# Designing a minibinder for a Vulcanisaeta inositol monophosphatase family protein

The target is an inositol monophosphatase family protein from Vulcanisaeta.

Target sequence: MVSIYVEPDANEKLLLGLREIYGRFGRFKIRSLGSASLEMVMASLGRFLAFMDLRSRLRIFDIAGAYVIARAMGIGVYTLGGGDLGGELVSSDRRFSVIVSRRRDFAGEFLRLIGS

Starting binder sequence: SRRFRRLFVRGLLRILESGDPKSTVRDALDVVKQYREILPEEEDDDDEDDEEEEEEDKEILAFQIIAAEEVLAQL

All structures and effects on binding described here come from computation, not experiment.

## Design 1

Might the binder swaps E56D and Q64R be expected to weaken binding?

Prediction: Yes, much poorer binding is expected.

Both sit in the binder's third helix. E56 has no lasting target contact, but Q64 hydrogen-bonds to the backbone of target F61, D62 and G65. The variant cannot be placed reliably on the target. A long, charged arginine probably cannot reproduce the close fit of glutamine's amide, though neither swap is tested alone.

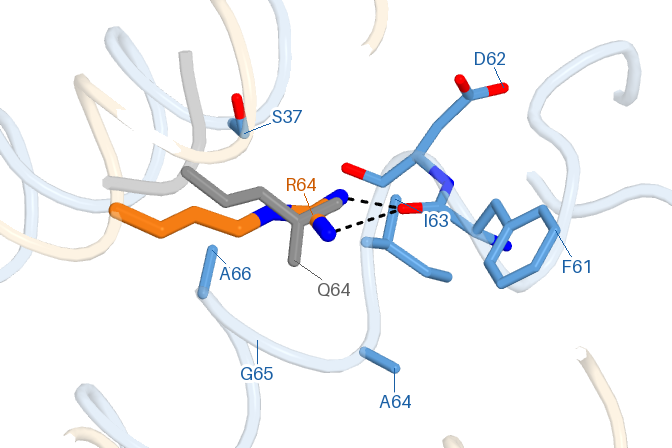
Q64R near target F61, D62 and G65, with the old side chain gray, the new one orange and target residues blue. The close-ups each come from a single predicted structure, whose polar contacts are dashed; the description keeps to bonds found in a majority of the models.

## Design 2

How should the L13V, I66K variant rank against the best design so far, still the starting one?

Prediction: Far below it.

L13, in the binder's first helix, nestles against target Y67, L89 and V90, while I66, in the third, only grazes target L38. No dependable binding arrangement emerges after the swaps. Valine may be too short for leucine's hydrophobic patch, and lysine brings charge to a nonpolar position.

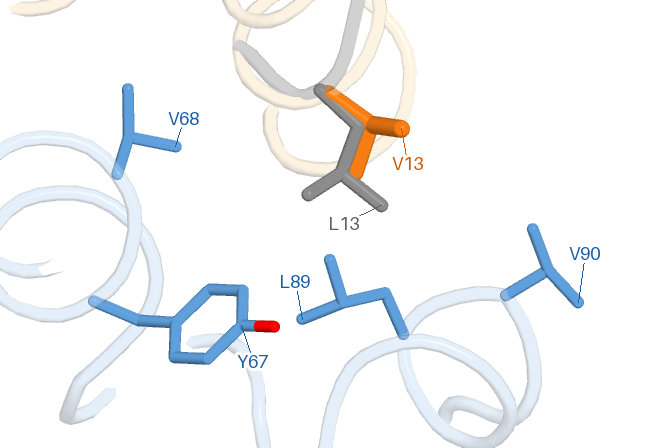
L13V beside target Y67, V68, L89 and V90.

## Design 3

Is the P21Y, I66F variant a stronger binder?

Prediction: No, it is a far weaker one.

P21, in the binder's second helix, rests on target A72, and I66 lies at the fringe of target L38. With aromatic rings at both positions, the model finds no convincing complex. Added bulk may be responsible, but the contacts do not show which ring matters.

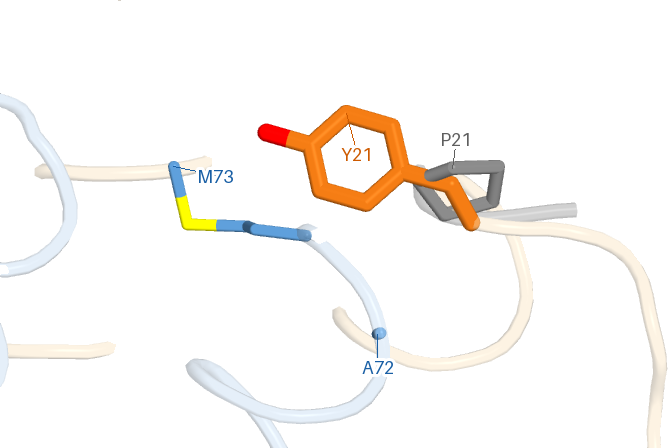
P21Y next to target A72 and M73.

## Design 4

Might A68M with V71I be expected to bind more poorly?

Prediction: Yes, far more poorly.

In the binder's third helix, A68 brushes target I69, and V71 fits among target V41, L45 and I69. Both swaps stay hydrophobic, yet the binder's position becomes uncertain. Both also add volume, suggesting that this face has little room to spare.

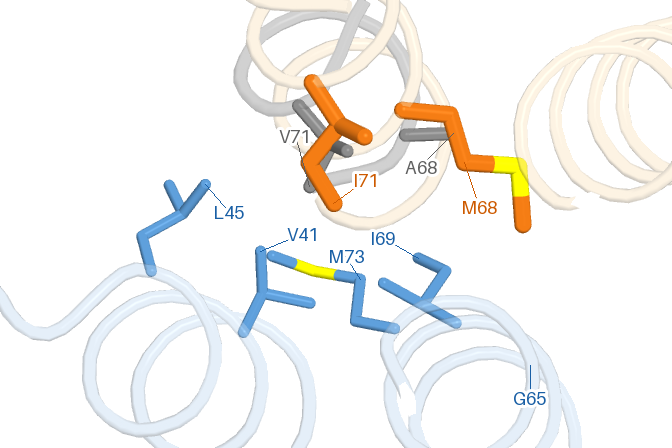
V71I and A68M with target V41, L45, G65, I69 and M73.

## Design 5

Where should the T24F, A67E variant rank against the best design so far?

Prediction: Well below it.

Binder T24, in the second helix, touches target A72, and binder A67, in the third, touches target V41. The variant has no trustworthy placement. A large ring could crowd the first contact, while glutamate at the second would press a charge against a nonpolar surface.

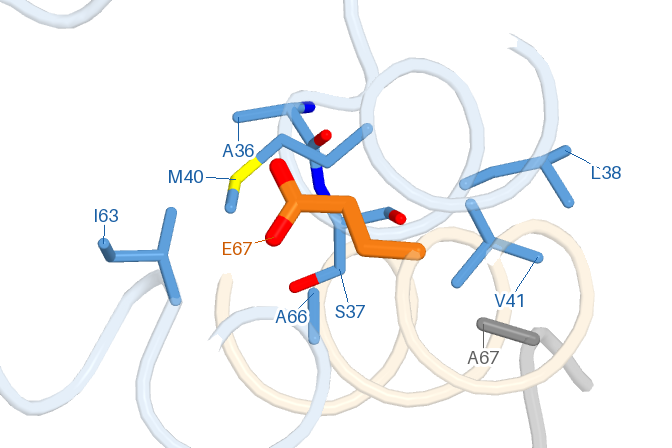
A67E laid onto the earlier design's pose, near target S37, L38 and V41.

## Design 6

Do A68E and E70N make a stronger binder?

Prediction: No, a much weaker one.

On the binder's third helix, A68 lies just within reach of target I69, and E70 forms a salt bridge with target R47. Again the complex cannot be modelled with confidence. Neutral asparagine cannot keep that charge pair, but a larger, charged residue beside the target's isoleucine may be the greater problem.

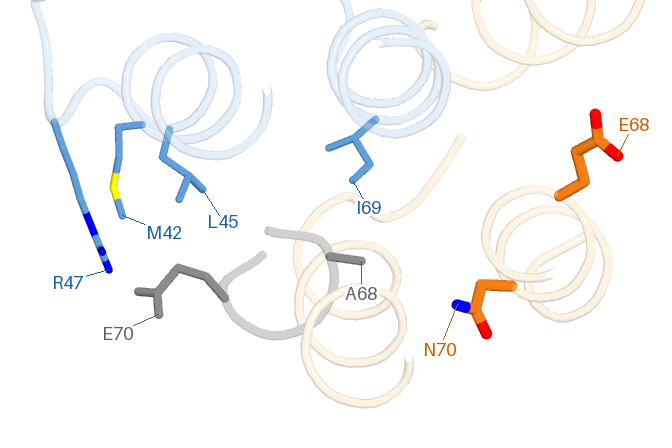
E70N and A68E laid onto the earlier design's pose, with target M42, L45, R47 and I69.

## Design 7

Might P40E and F63Q be expected to weaken binding?

Prediction: No; this design should bind better.

Position 40, in the binder's second helix, makes no persistent target contact either way. In the third helix, F63 leans on target loop residue S35, whereas Q63 hydrogen-bonds to it, a plausible match for a polar serine. Removing a proline may also steady the second helix.

Elsewhere, binder F4, L12 and I15 gain contacts with target F61, G65 and V68, respectively, while binder D57 loses its salt bridge to target R59. Both swaps carry forward into the new best design so far.

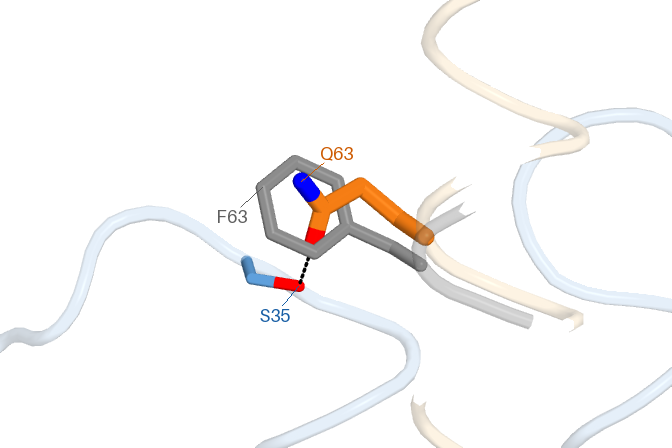
F63Q beside target S35.

## Design 8

How should the L12R, L13R variant rank against the best design so far?

Prediction: Far below it.

In the binder's first helix, L12 covers target A64 and G65, and L13 meets target Y67 and L89. With arginines here, no reliable complex is found. Burying charges in this largely nonpolar patch is probably costly.

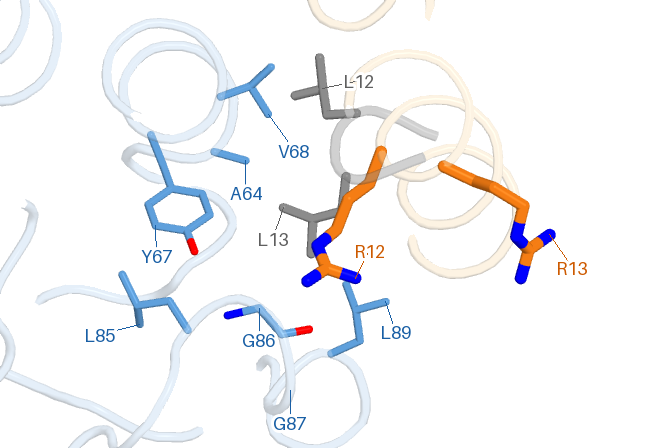
L12R and L13R laid onto the earlier design's pose, near target A64, Y67, V68 and L89.

## Design 9

Is the V9N, I60H variant a stronger binder?

Prediction: No, it is much weaker.

Binder V9, in the first helix, contacts target I60 and F61. The binder's own I60, in the third helix, contacts target F61 and D62. The variant's docking is unresolved, plausibly because both swaps put polar groups where hydrocarbon had flanked the target's phenylalanine.

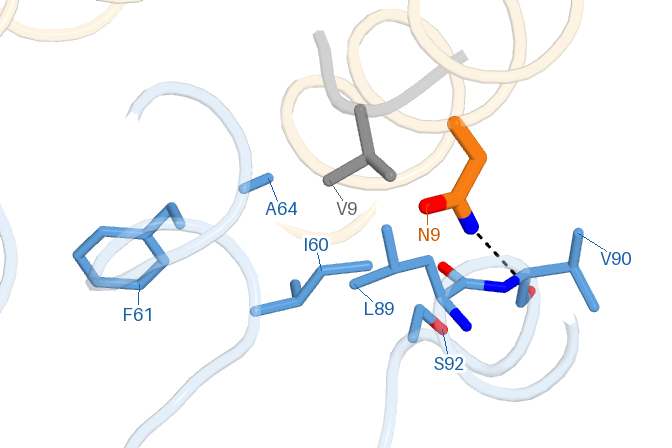
V9N near target I60, F61, A64 and V90.

## Design 10

Might L16P with Q74N be expected to bind more poorly?

Prediction: No; better binding is expected.

L16, in the loop after the binder's first helix, lies against target V68 and R71. P16 gives up those contacts, and binder I15 also leaves V68, but binder E17 now touches target R71 and forms a salt bridge with it. Proline may reshape the loop to allow this.

At the end of the binder's third helix, Q74 rests on target L45 and R47 and hydrogen-bonds to R47. The shorter N74 keeps that hydrogen bond. Both swaps are retained.

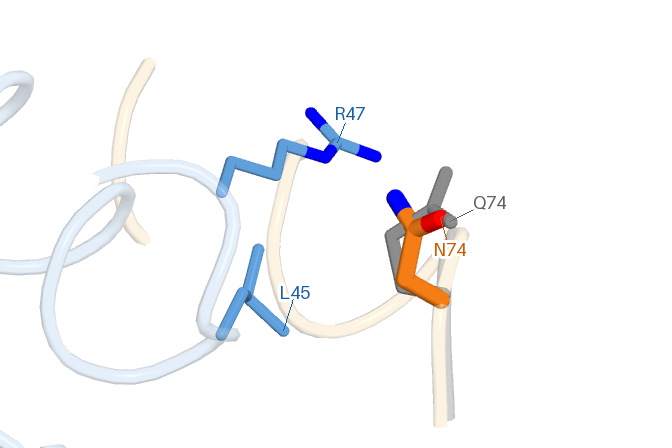
Q74N with target L45 and R47.

## Design 11

Where should the R2K, I15W variant rank against the best design so far?

Prediction: A long way below it.

R2, at the start of the binder's first helix, forms a salt bridge with target D93. K2 keeps the charge but not the contact. In the binder's loop, both I15 and W15 merely skim target R71. The lost bridge may contribute, or tryptophan may disturb the loop, but the contacts hardly explain so large a drop.

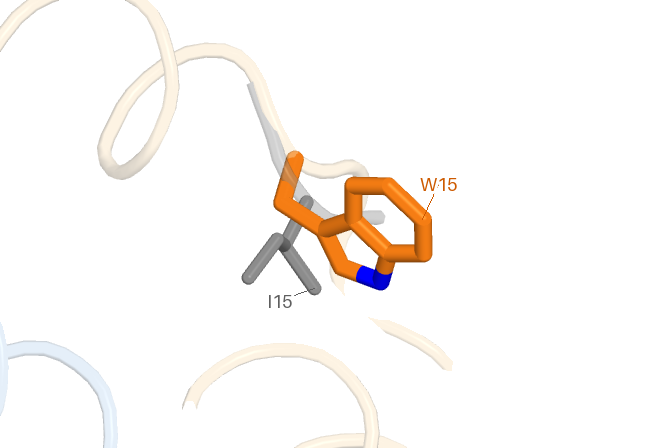
I15W, with no target residue close enough to be drawn.

## Design 12

Do A67M and V71F make a stronger binder?

Prediction: No, a far weaker one.

Both third-helix positions reach more of the target. M67 adds target G65, A66 and I69 to alanine's S37 and V41. F71 adds target L45 and M73 to valine's V41 and I69.

However, binder L12, P21 and Q63 lose their close fit with target G65, A72 and S35, respectively. The larger side chains seem to prop the surfaces apart, consistent with the earlier enlargements at these positions.

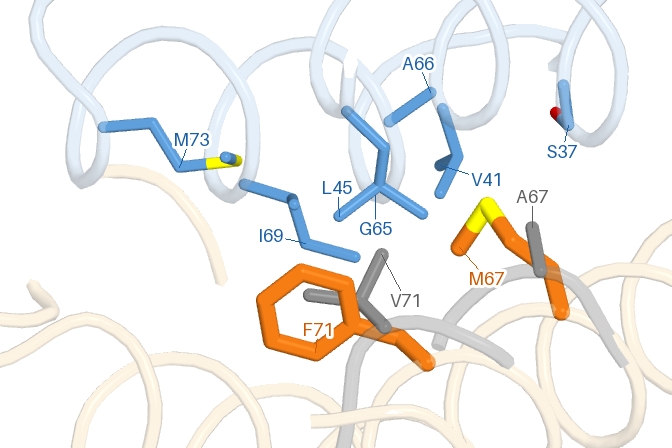
A67M and V71F among target S37, V41, L45, G65, A66, I69 and M73.

## Design 13

Might D57A and I60K be expected to weaken binding?

Prediction: Yes, poorer binding is expected.

Both third-helix positions still touch target F61. Binder K60 also keeps the contact with target D62 and adds a salt bridge to it, while binder E56 pairs with target R59. Exposed charge pairs may not repay the loss of isoleucine's hydrophobic fit, although losing D57 could also matter.

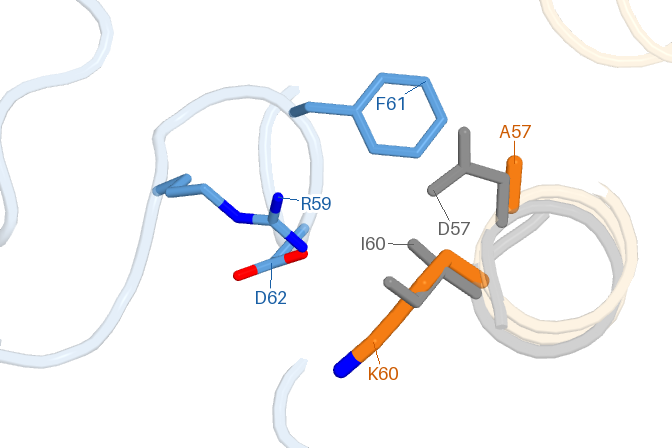
I60K and D57A near target R59, F61 and D62.

## Design 14

How should the E17I, E59R variant rank against the best design so far?

Prediction: Above it.

In the binder's loop, I17 gives up glutamate's salt bridge to target R71 but lies against both R71 and A72. Isoleucine plausibly suits the alanine and the hydrocarbon stem of the arginine. Binder position 59, in the third helix, has no regular target contact before or after.

Binder E70 also gains contact with target M42, while binder Q63 loses its hydrogen bond to target S35. Both swaps carry forward, and their contributions cannot be separated.

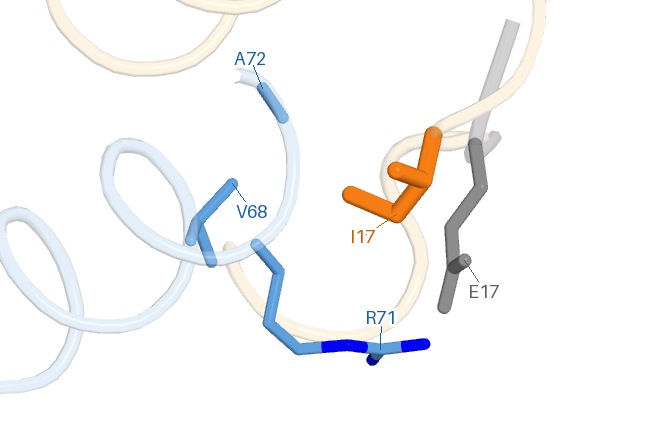
E17I beside target V68, R71 and A72.

## Design 15

Is the I17S, D57I variant a stronger binder?

Prediction: No, it is weaker.

The binder's small S17 still meets target R71 but no longer reaches A72. Binder I57 touches target F61, as aspartate did. New links appear from binder I15 to target R71, a backbone hydrogen bond, and from binder E56 to target R59, a salt bridge. Reduced loop contact may explain the decline, but replacing D57 is also a suspect, as in design 13.

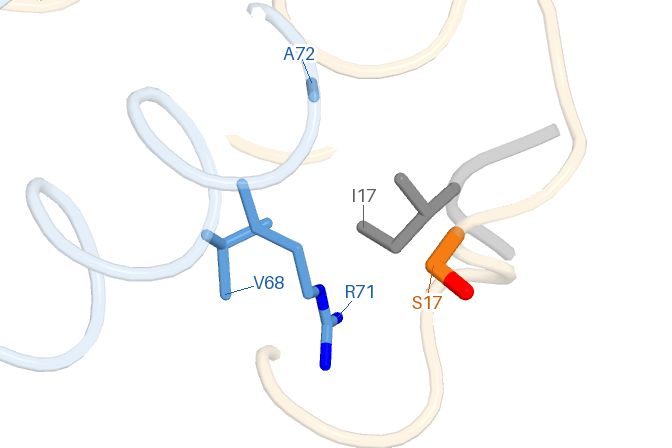
I17S near target V68, R71 and A72.

## Design 16

Might I17R with E70I be expected to bind more poorly?

Prediction: No; binding should be similar.

Binder R17 trades isoleucine's contacts with target R71 and A72 for a positive charge close to R71. Binder I70 loses glutamate's contact with target M42 and salt bridge to R47, and only grazes target L38 and L45.

The contacts do not explain the tie, but they suggest that neither I17 nor the E70 bridge is essential. The swaps are not kept.

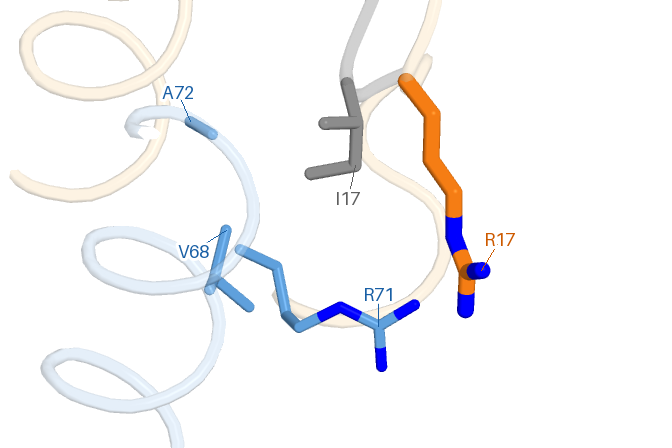
I17R beside target V68, R71 and A72.

## Design 17

Where should the R5Y, P21Y variant rank against the best design so far?

Prediction: Below it.

In the binder's first helix, Y5 keeps arginine's contact with target F61 and removes a like charge near target R59. In the second, Y21 reaches target M73 as well as A72. Binder Y35, Q63 and A67 gain interactions with target F61, S35 and L38, respectively.

Yet binder F4 and V9 leave target F61, and binder Q64 loses its hydrogen bond to the backbone of target G65. The rings may shift the binder away from these central contacts. Because Y21 still allows a modelled complex here, I66F may have mattered more in design 3.

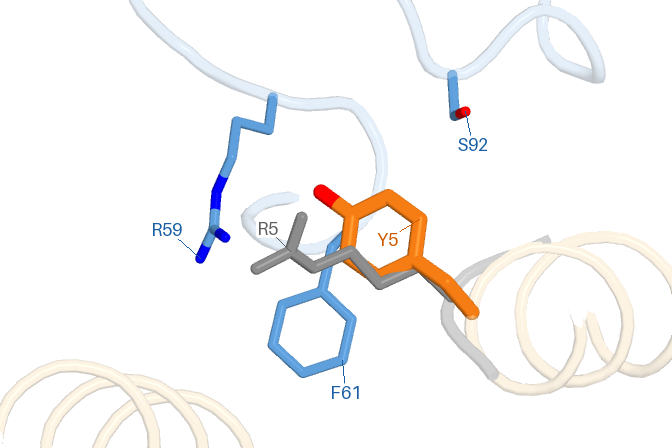
R5Y with target R59, F61 and S92.

## What this target wants from a binder

Design 14 is the best overall. It carries L16P, E17I, P40E, E59R, F63Q and Q74N, has a confidently modelled interface, and is predicted to bind far better than the starting design.

Final binder sequence: SRRFRRLFVRGLLRIPISGDPKSTVRDALDVVKQYREILEEEEDDDDEDDEEEEEEDKRILAQQIIAAEEVLANL

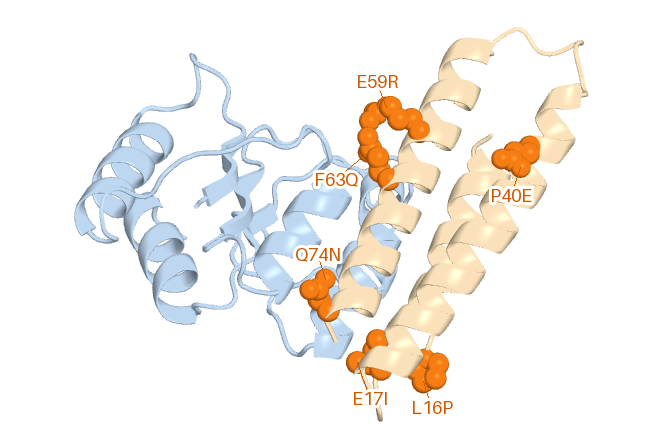
The final complex, with the target pale blue, the binder pale orange and side chains that differ from the start as orange spheres.

The predictions favor a largely hydrophobic surround for target F61, supplied by binder F4, F8, V9, I60 and L61, with R5 and D57 alongside. They favor leucines at binder 12 and 13 against target A64, G65, Y67 and V90, and glutamine at binder 64 to hydrogen-bond with the target's backbone. Compact side chains at binder 21, 24, 25, 67 and 71 suit the surface formed by target V41, I69 and A72, with alanine kept at binder 68 and isoleucine at 66.

The edges appear more flexible. The best design has isoleucine at binder 17 against target R71 and A72, and polar Q63, E70 and N74 toward target S35 and R47.

Since swaps came in pairs, these preferences are inferences. The predictions argue against adding charge or polarity to the hydrophobic center, enlarging its snug positions, or assuming that an extra contact or salt bridge improves a design.